# Side-chain swaps in an antibody Fv modelled against a VapC ribonuclease

The target, a VapC toxin family PIN domain ribonuclease from unclassified Elusimicrobiota: MIPINILLDTTILIDIFRGCRPAIDWLKSQSDKNIGISGFAVFEILQGSRNKEEMLSLQKKLEKFPVFWPTEDDCNRALATFANLYLSHGVEVIDVLIAYTTIGLDIPIVTLNEKHFKPISGLKTIIPYQ

The starting Fv: VH: QVQLVQSGAEVKKPGESVKVSCKASGYTFTDYDIHWVRQAPGQGLEWMGWILISRDITQYNEKFKGRVTITADKSTSTAYMELSSLRSEDTAVYYCARVWPGSAYWGQGTTVTVSS VL: DIQMTQSPSSLSASVGDRVTITCKASQNIDSNLAWYQQKPGKAPKLLISSADILQSGVPSRFSGSGSGTDFTLTISSLQPEDFATYFCQQTYPHPGTFGQGTKVEIK

Folding the sequences together gives this model.
Amino acid sequence: MIPINILLDTTILIDIFRGCRPAIDWLKSQSDKNIGISGFAVFEILQGSRNKEEMLSLQKKLEKFPVFWPTEDDCNRALATFANLYLSHGVEVIDVLIAYTTIGLDIPIVTLNEKHFKPISGLKTIIPYQ
Amino acid sequence: QVQLVQSGAEVKKPGESVKVSCKASGYTFTDYDIHWVRQAPGQGLEWMGWILISRDITQYNEKFKGRVTITADKSTSTAYMELSSLRSEDTAVYYCARVWPGSAYWGQGTTVTVSS
Amino acid sequence: DIQMTQSPSSLSASVGDRVTITCKASQNIDSNLAWYQQKPGKAPKLLISSADILQSGVPSRFSGSGSGTDFTLTISSLQPEDFATYFCQQTYPHPGTFGQGTKVEIK
């Protein structure tokens, strides 16, 4: 498998799928990158489906992205971080799992929601537009 | 049940403007985009533009050279399309549509007639 | 902009016939293609999304195929309610351009 350079989070993927021009222009500018997505971002996107036709259409759009899952060690670190930050910062389970998948790969995550990831140390974030 | 209800037919003269409304119901208005598409008599469909309501981002077909403005009023769940400097070739049925991968819901259409 | 060319522009067919409509994109659009049915005085109705995903409530006699630049809508056994105009649409990127339409008429 070719090594990936960046992960896209849910916010970027949704903008791409709706044809948002800044997202499309940014994606075109990344032709030299190998792009992946978190399996938890796939869950978040599919969870927005209201019927089978939407589910199938989104699955087809997601097929072109390699999907990454956290290791057991990544999950244990995510759990520890969740326990430490939940009461103080209100971190969400899915965000922590995405974060530690990304940290485990030692690459940055591309997001419009830097604020959600900010409390999690060791995570590199990129805000690609706006 | 998703429903888009548009304003009634309009008759306009060249040089005037028209503003068509599209009232949405049956879903959370800010969760989805609204697209505008027109159809001249006996012709095909032409995409005019869209609005991402939650972030108030718009994109327009360059063919209209800034004559089209798309807006939304979140408090009334209503999207609007305004076309200015009307010409006779702008005579068409104008549709709003809620579009997402795997689904599309259309308004009933608004006939706009531009005549001298 | 991406141009969508439909063939034929019109056709005459009998109930029970197999009908095939084609749509060609001026450049690769992957599977970003929708098929719509439109009857006189009505808004378009989505039949097929993402080239081959049949919408709920659309009869199984409708099917779509293709990817890249060449796409096909097939009606396996034409029914009286299927006499209408059919449009393809490239759905990504914007502007989402439509084919000129194919009118299916009773023979």

The site had two parts. One ran from target Ile14 to Ile24, across a helix, a short loop and the start of the next helix, and presented Arg18 to the heavy chain. The other was a helix carrying target Glu53, Glu54, Ser57, Lys60 and Lys61, which faced CDR-H3 and the light chain.

Every structure and effect on binding here came from a prediction model, and none was measured. Each variant was made from, and compared with, the best design so far, called the template. Numbering is sequential along each chain. Antibody residues are marked heavy or light, and all others belong to the target.

## CDR-L3, CDR-H3 and CDR-L1

Light Pro93Ala, in CDR-L3, caused a large decrease in predicted affinity. The proline had only grazed target Ile24, yet with alanine the model could not place the Fv with confidence. So slight a contact did not explain the loss, and the starting design remained the template.

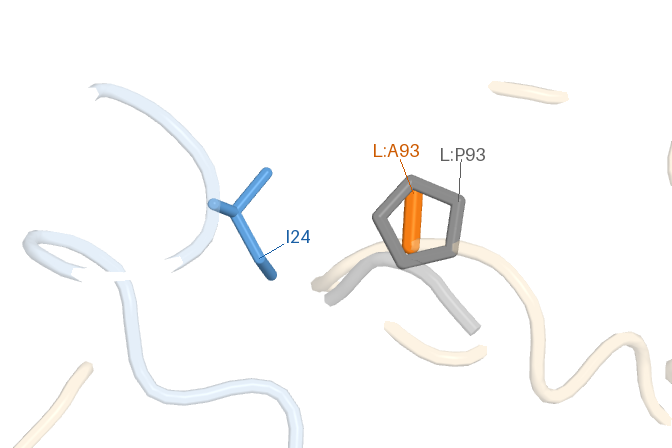
Light Pro93Ala near target Ile24, with the variant laid onto the template's pose (old side chain gray, new one orange, target residues blue). Each close-up shows one of several predicted models, with close polar atoms joined by dashes; the text counts only contacts that most of the models share.

Heavy Gly102Pro + light Asp30Trp was predicted to bind far more weakly and was dropped. The backbone of heavy Gly102, in CDR-H3, had hydrogen-bonded to target Ser57, while light Asp30, in CDR-L1, had just reached Lys64. No reliable pose remained. Proline restricts the backbone and lacks an amide hydrogen, so it may have disturbed that bond, but the bulky tryptophan could also have been responsible.

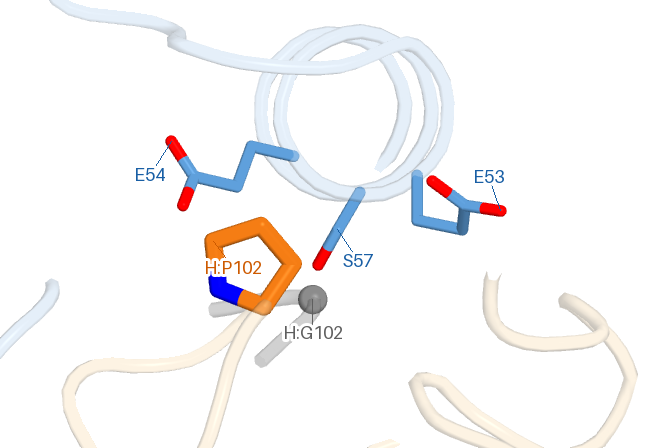
Heavy Gly102Pro beside target Glu53, Glu54 and Ser57.

Heavy Arg98Phe + light Asp30Asn + light Tyr92Arg was much less likely to bind, by the model, and the template stood. The swaps removed a CDR-H3 salt bridge to target Glu54, the negative charge near Lys64, and a CDR-L3 ring that had rested on Ile16, Gly19 and Ile24. Any of these might have accounted for the uncertain docking that followed.

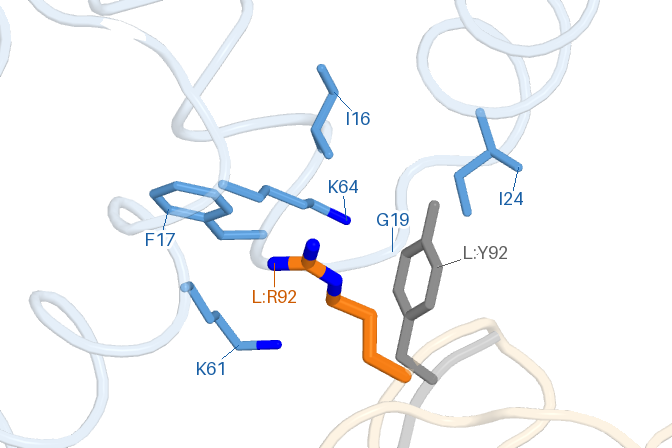
Light Tyr92Arg, laid onto the template's pose, near target Ile16, Gly19 and Ile24.

## The charged contacts of CDR-H2 and CDR-L2

With heavy Leu52Asp, in CDR-H2, predicted affinity increased. Leucine had only lain against target Arg18, whereas aspartate formed a salt bridge with it. Heavy Asp33 already paired with that arginine and heavy Arg55 brought a like charge close to it, so another carboxylate plausibly improved the local charge balance.

The surrounding contacts shifted too. Heavy Pro101 reached target Phe17, light Pro93 settled on Ile24, and light His94 gained a backbone hydrogen bond with Gly19. Heavy Trp100 left Leu58, light Ser49 left Ser57, and light Tyr92 left Gly19. This variant became the template.

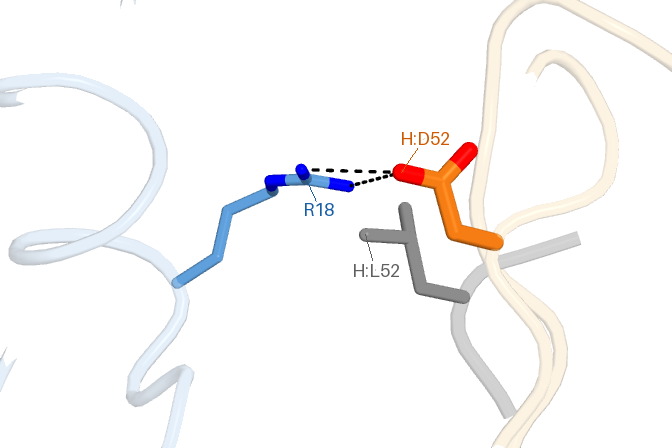
Heavy Leu52Asp next to target Arg18.

Light Asp52Leu, in CDR-L2, was predicted to be severely damaging and was not kept. The aspartate had formed a salt bridge with target Lys60, and with leucine the model found no convincing complex. The two are similar in size, so the likeliest cause was the loss of a charged partner for the lysine.

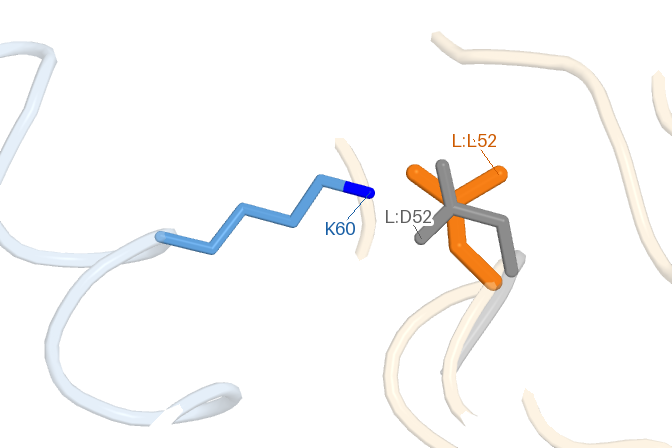
Light Asp52Leu near target Lys60, laid onto the template's pose.

## The rim at CDR-H1 and the light-chain loops

For heavy Tyr32Trp + light Ser31Lys + light Leu54Gln, predicted affinity fell steeply, leaving the template unchanged. Heavy Tyr32 had skimmed target Arg50, light Ser31 had sat against Lys60, and light Leu54 had brushed Glu53. The variant had no dependable pose. A new lysine beside target Lys60 could have been repulsive, though that swap was never tested alone.

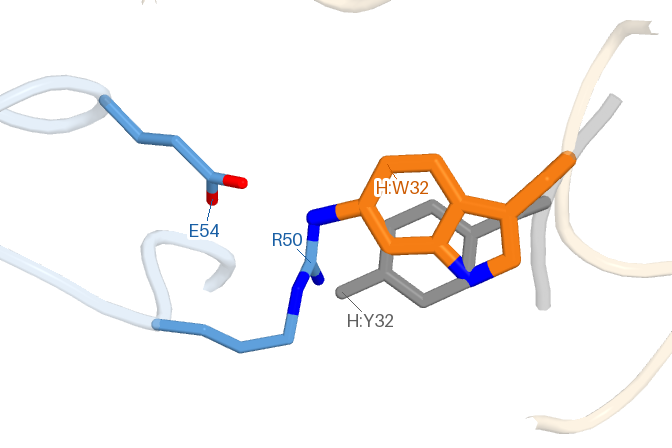
Heavy Tyr32Trp beside target Arg50 and Glu54.

Light Asn32Asp, in CDR-L1, left predicted affinity about the same. A hydrogen bond to target Lys61 became a salt bridge. Light Ser49 regained Ser57 and light Tyr92 packed against Ile16, while light Ser31 lost Lys60. The neutral amide apparently served this lysine about as well as a charge did, and the template kept its asparagine.

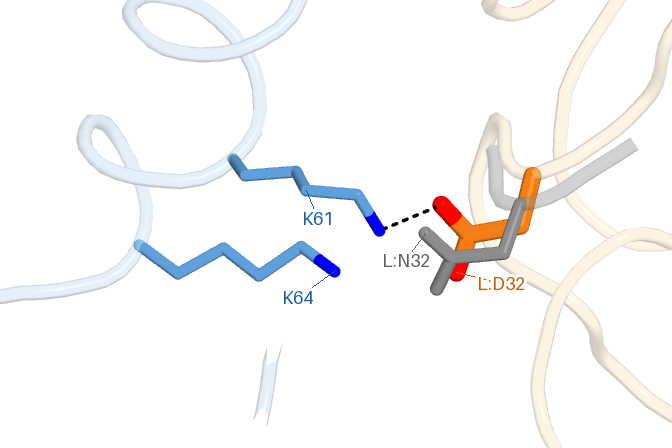
Light Asn32Asp with target Lys61 and Lys64.

## The CDR3 loops

Heavy Tyr105Ala + light His94Gln was predicted to bind more tightly. Light Gln94 reproduced the histidine's contacts, hydrogen-bonding to the backbone of target Arg18 and Gly19, lying against Gly19, and bonding to Arg21 through its own backbone. Heavy Tyr105 had only grazed Asn51, and the alanine made no lasting contact.

The visible gains were elsewhere: heavy Tyr32 now packed against target Arg50 and Glu54 and hydrogen-bonded to the latter, although heavy Asp33 lost its packing on Arg18. Removing the large ring may have let CDR-H1 settle closer, but neither swap could be credited alone. Both entered the template.

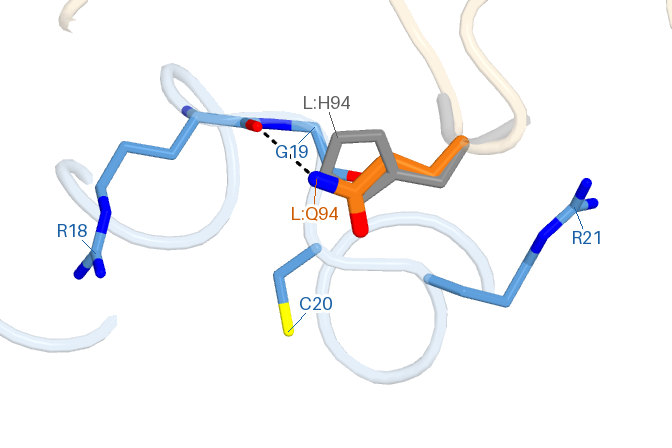
Light His94Gln beside target Arg18, Gly19, Cys20 and Arg21.

Heavy Pro101Phe + heavy Gly102Asp produced a large drop in predicted affinity. Heavy Phe101 kept the proline's contacts with target Phe17, Arg18 and Leu58 but lost Lys61. Heavy Asp102 hydrogen-bonded to Ser57 and added a salt bridge to Lys61. However, heavy Ser103 lost both its hydrogen bond and its packing with Glu54, and heavy Tyr32 stopped packing there too. The larger side chains may have pushed CDR-H3 out of register, at a cost the new salt bridge could not repay. The pair was discarded.

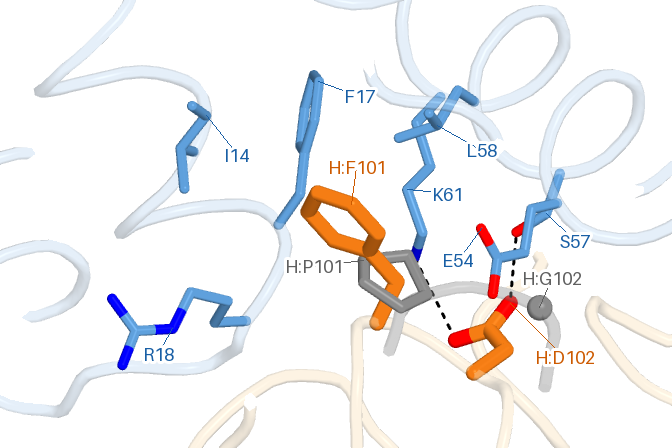
Heavy Pro101Phe + heavy Gly102Asp among target Phe17, Arg18, Glu54, Ser57, Leu58 and Lys61.

## CDR-H2 and its neighbours

Heavy Ile57Leu was predicted to be tolerated, with no clear change. Neither side chain held a steady contact with the target, which fitted a conservative swap outside the interface. Heavy Asp31 picked up a backbone hydrogen bond to target Arg50, but the template kept its isoleucine.

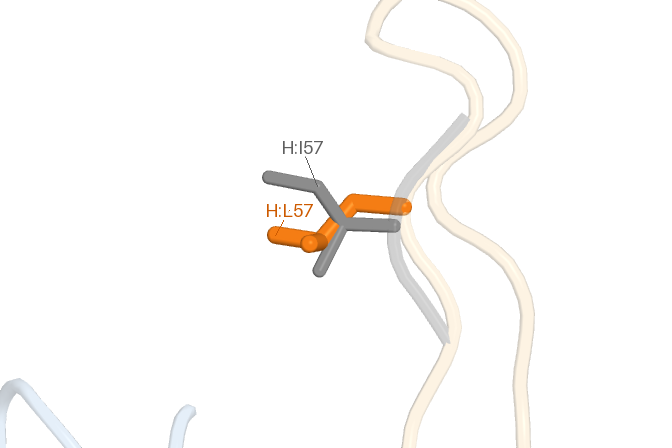
Heavy Ile57Leu, with no target residue close enough to be drawn.

By the model, heavy Asp31Glu + heavy Asp52Gly + heavy Gln59Arg was far less likely to bind, so it was set aside. In the template, heavy Asp31 formed a salt bridge with target Arg50, heavy Asp52 formed one with Arg18 despite lying near Asp15, and heavy Gln59 hydrogen-bonded to the backbone of Arg21. The variant could not be docked reliably. Glutamate at least preserved its charge, whereas the other swaps removed an acid and added a base facing an arginine-rich patch, a plausible electrostatic mismatch.

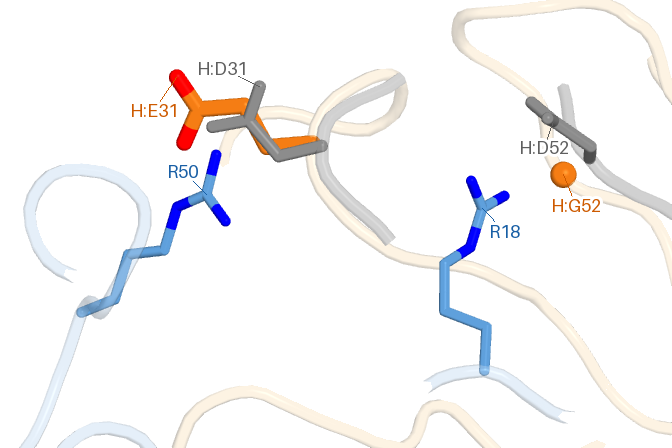
Heavy Asp31Glu + heavy Asp52Gly, laid onto the template's pose, with target Arg18 and Arg50.

Heavy Asp52Ser + heavy Arg55Ala + heavy Gly102Asn also sharply decreased predicted affinity and was not adopted. It stripped CDR-H2 of its salt bridges to target Arg18 and Asp15, and put a side chain on the glycine that bonded to Ser57. Losing heavy Arg55 should have eased the like-charge crowding at Arg18, but any such relief was not enough to yield a trustworthy pose.

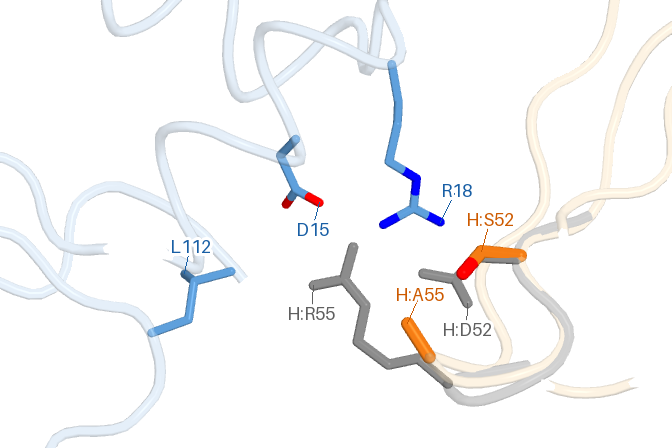
Heavy Asp52Ser + heavy Arg55Ala, laid onto the template's pose, near target Asp15, Arg18 and Leu112.

## Across the Ile24, Arg50 and Lys61 patches

Light Gln27Arg + light Tyr92Phe + light Pro93Gly made little difference to predicted binding and was not carried forward. Light Gln27 had just reached target Lys28, and the arginine found no steady partner. Light Tyr92 and light Pro93 had both packed on Ile24. Now light Phe92 merely brushed Ile16, Gly19 and Ile24, and light Gly93 skimmed Gly19, while heavy Asp33 regained its packing on Arg18. Proline was thus dispensable in this background, which left the earlier alanine result unexplained.

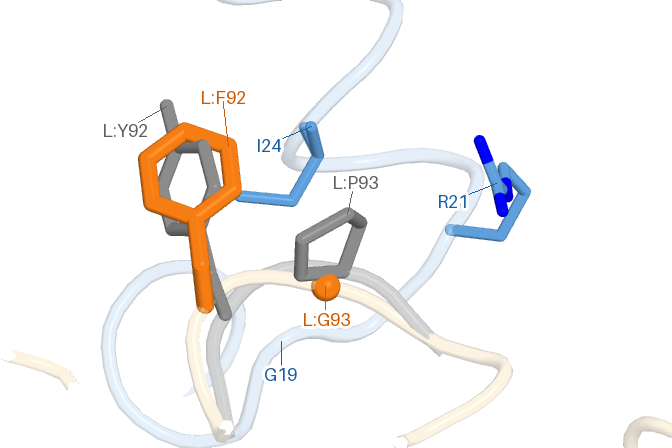
Light Tyr92Phe + light Pro93Gly near target Gly19, Arg21 and Ile24.

Heavy Asp31Gln + heavy Asp52Ala + heavy Ser103Tyr was predicted to be highly damaging, and the template stayed. It removed the acids paired with target Arg50 and Arg18, and put a large ring where a serine had bonded to Glu54. The model settled on no clear pose. Every variant that gave up heavy Asp52 had fared badly, consistent with its value, although each carried other swaps.

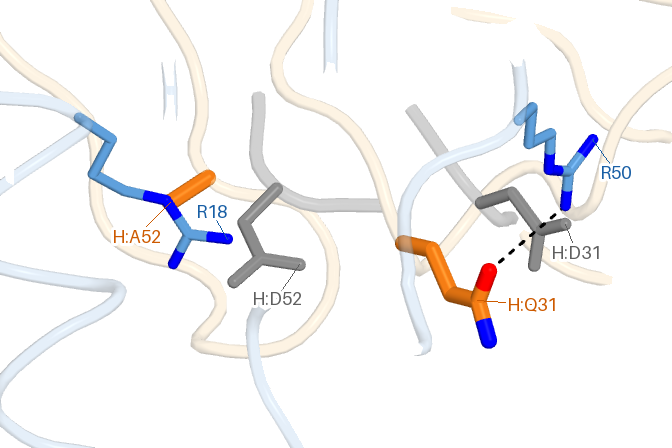
Heavy Asp31Gln + heavy Asp52Ala with target Arg18 and Arg50.

Light Ser50Asp + light Thr91Gln + light Pro93Val was predicted to be advantageous. Light Asp50, in CDR-L2, kept the serine's hydrogen bonds to target Ser57 and Lys60, and added packing on Ser57 and a salt bridge to Lys61. Light Val93 covered Arg21 as well as Ile24. Light Gln91 just reached Gly19, where threonine had had no steady contact. Heavy Asp31 gained a backbone bond to Arg50 and heavy Asp33 packed on Arg18, while light Ser31 lost Lys60.

The added charge pairing and broader packing were both plausible contributors, but no variant separated them. All three swaps were kept.

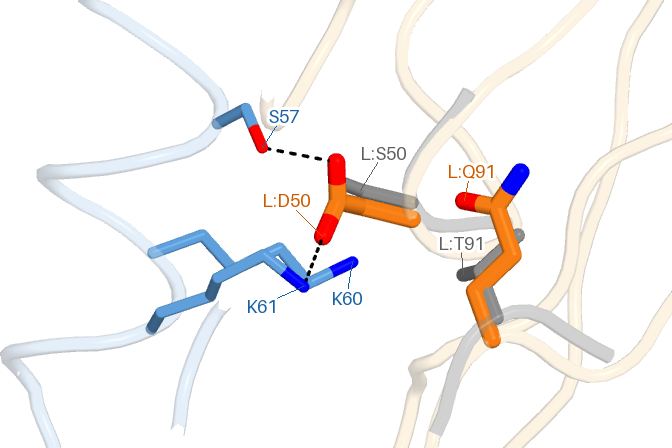
Light Ser50Asp + light Thr91Gln with target Ser57, Lys60 and Lys61.

## The whole interface

The best design carried heavy Leu52Asp + heavy Tyr105Ala + light Ser50Asp + light Thr91Gln + light Pro93Val + light His94Gln. It was predicted to bind far more tightly than the start, with a confidently modelled interface.

Its sequence: VH: QVQLVQSGAEVKKPGESVKVSCKASGYTFTDYDIHWVRQAPGQGLEWMGWIDISRDITQYNEKFKGRVTITADKSTSTAYMELSSLRSEDTAVYYCARVWPGSAAWGQGTTVTVSS VL: DIQMTQSPSSLSASVGDRVTITCKASQNIDSNLAWYQQKPGKAPKLLISDADILQSGVPSRFSGSGSGTDFTLTISSLQPEDFATYFCQQQYVQPGTFGQGTKVEIK

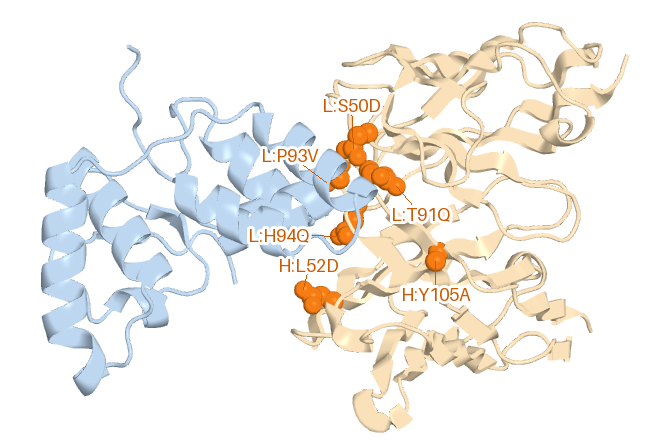
The final complex, with the target pale blue, the Fv pale orange, and side chains that differ from the start as orange spheres.

The predictions favored acids facing this target's basic residues. The clearest cases, each tested alone, were heavy Asp52 at target Arg18 and light Asp52 at Lys60. In the best design, heavy Asp33 also paired with Arg18, heavy Asp31 with Arg50, light Asp50 with Lys61 and light Asp30 with Lys64, while heavy Arg55 answered the acidic Asp15. An extra salt bridge was no guarantee, since amide and acid served about equally at light position 32.

Around those charges, the favored design used heavy Trp50, Trp100 and Pro101 to pack around target Arg18, and kept heavy Gly102 and Ser103 small where they bonded to Ser57 and Glu54. Light Gln94 supplied a polar partner for the target backbone at Arg18, and light Tyr92 and Val93 covered Ile24, a patch that tolerated some variation but not alanine at light position 93 in the starting design.

The predictions argued against removing the acids facing target Arg18 and Lys60. More tentatively, because those swaps came in groups, they also disfavored enlarging heavy positions 101 to 103 and placing new positive charges beside the target's arginines and lysines.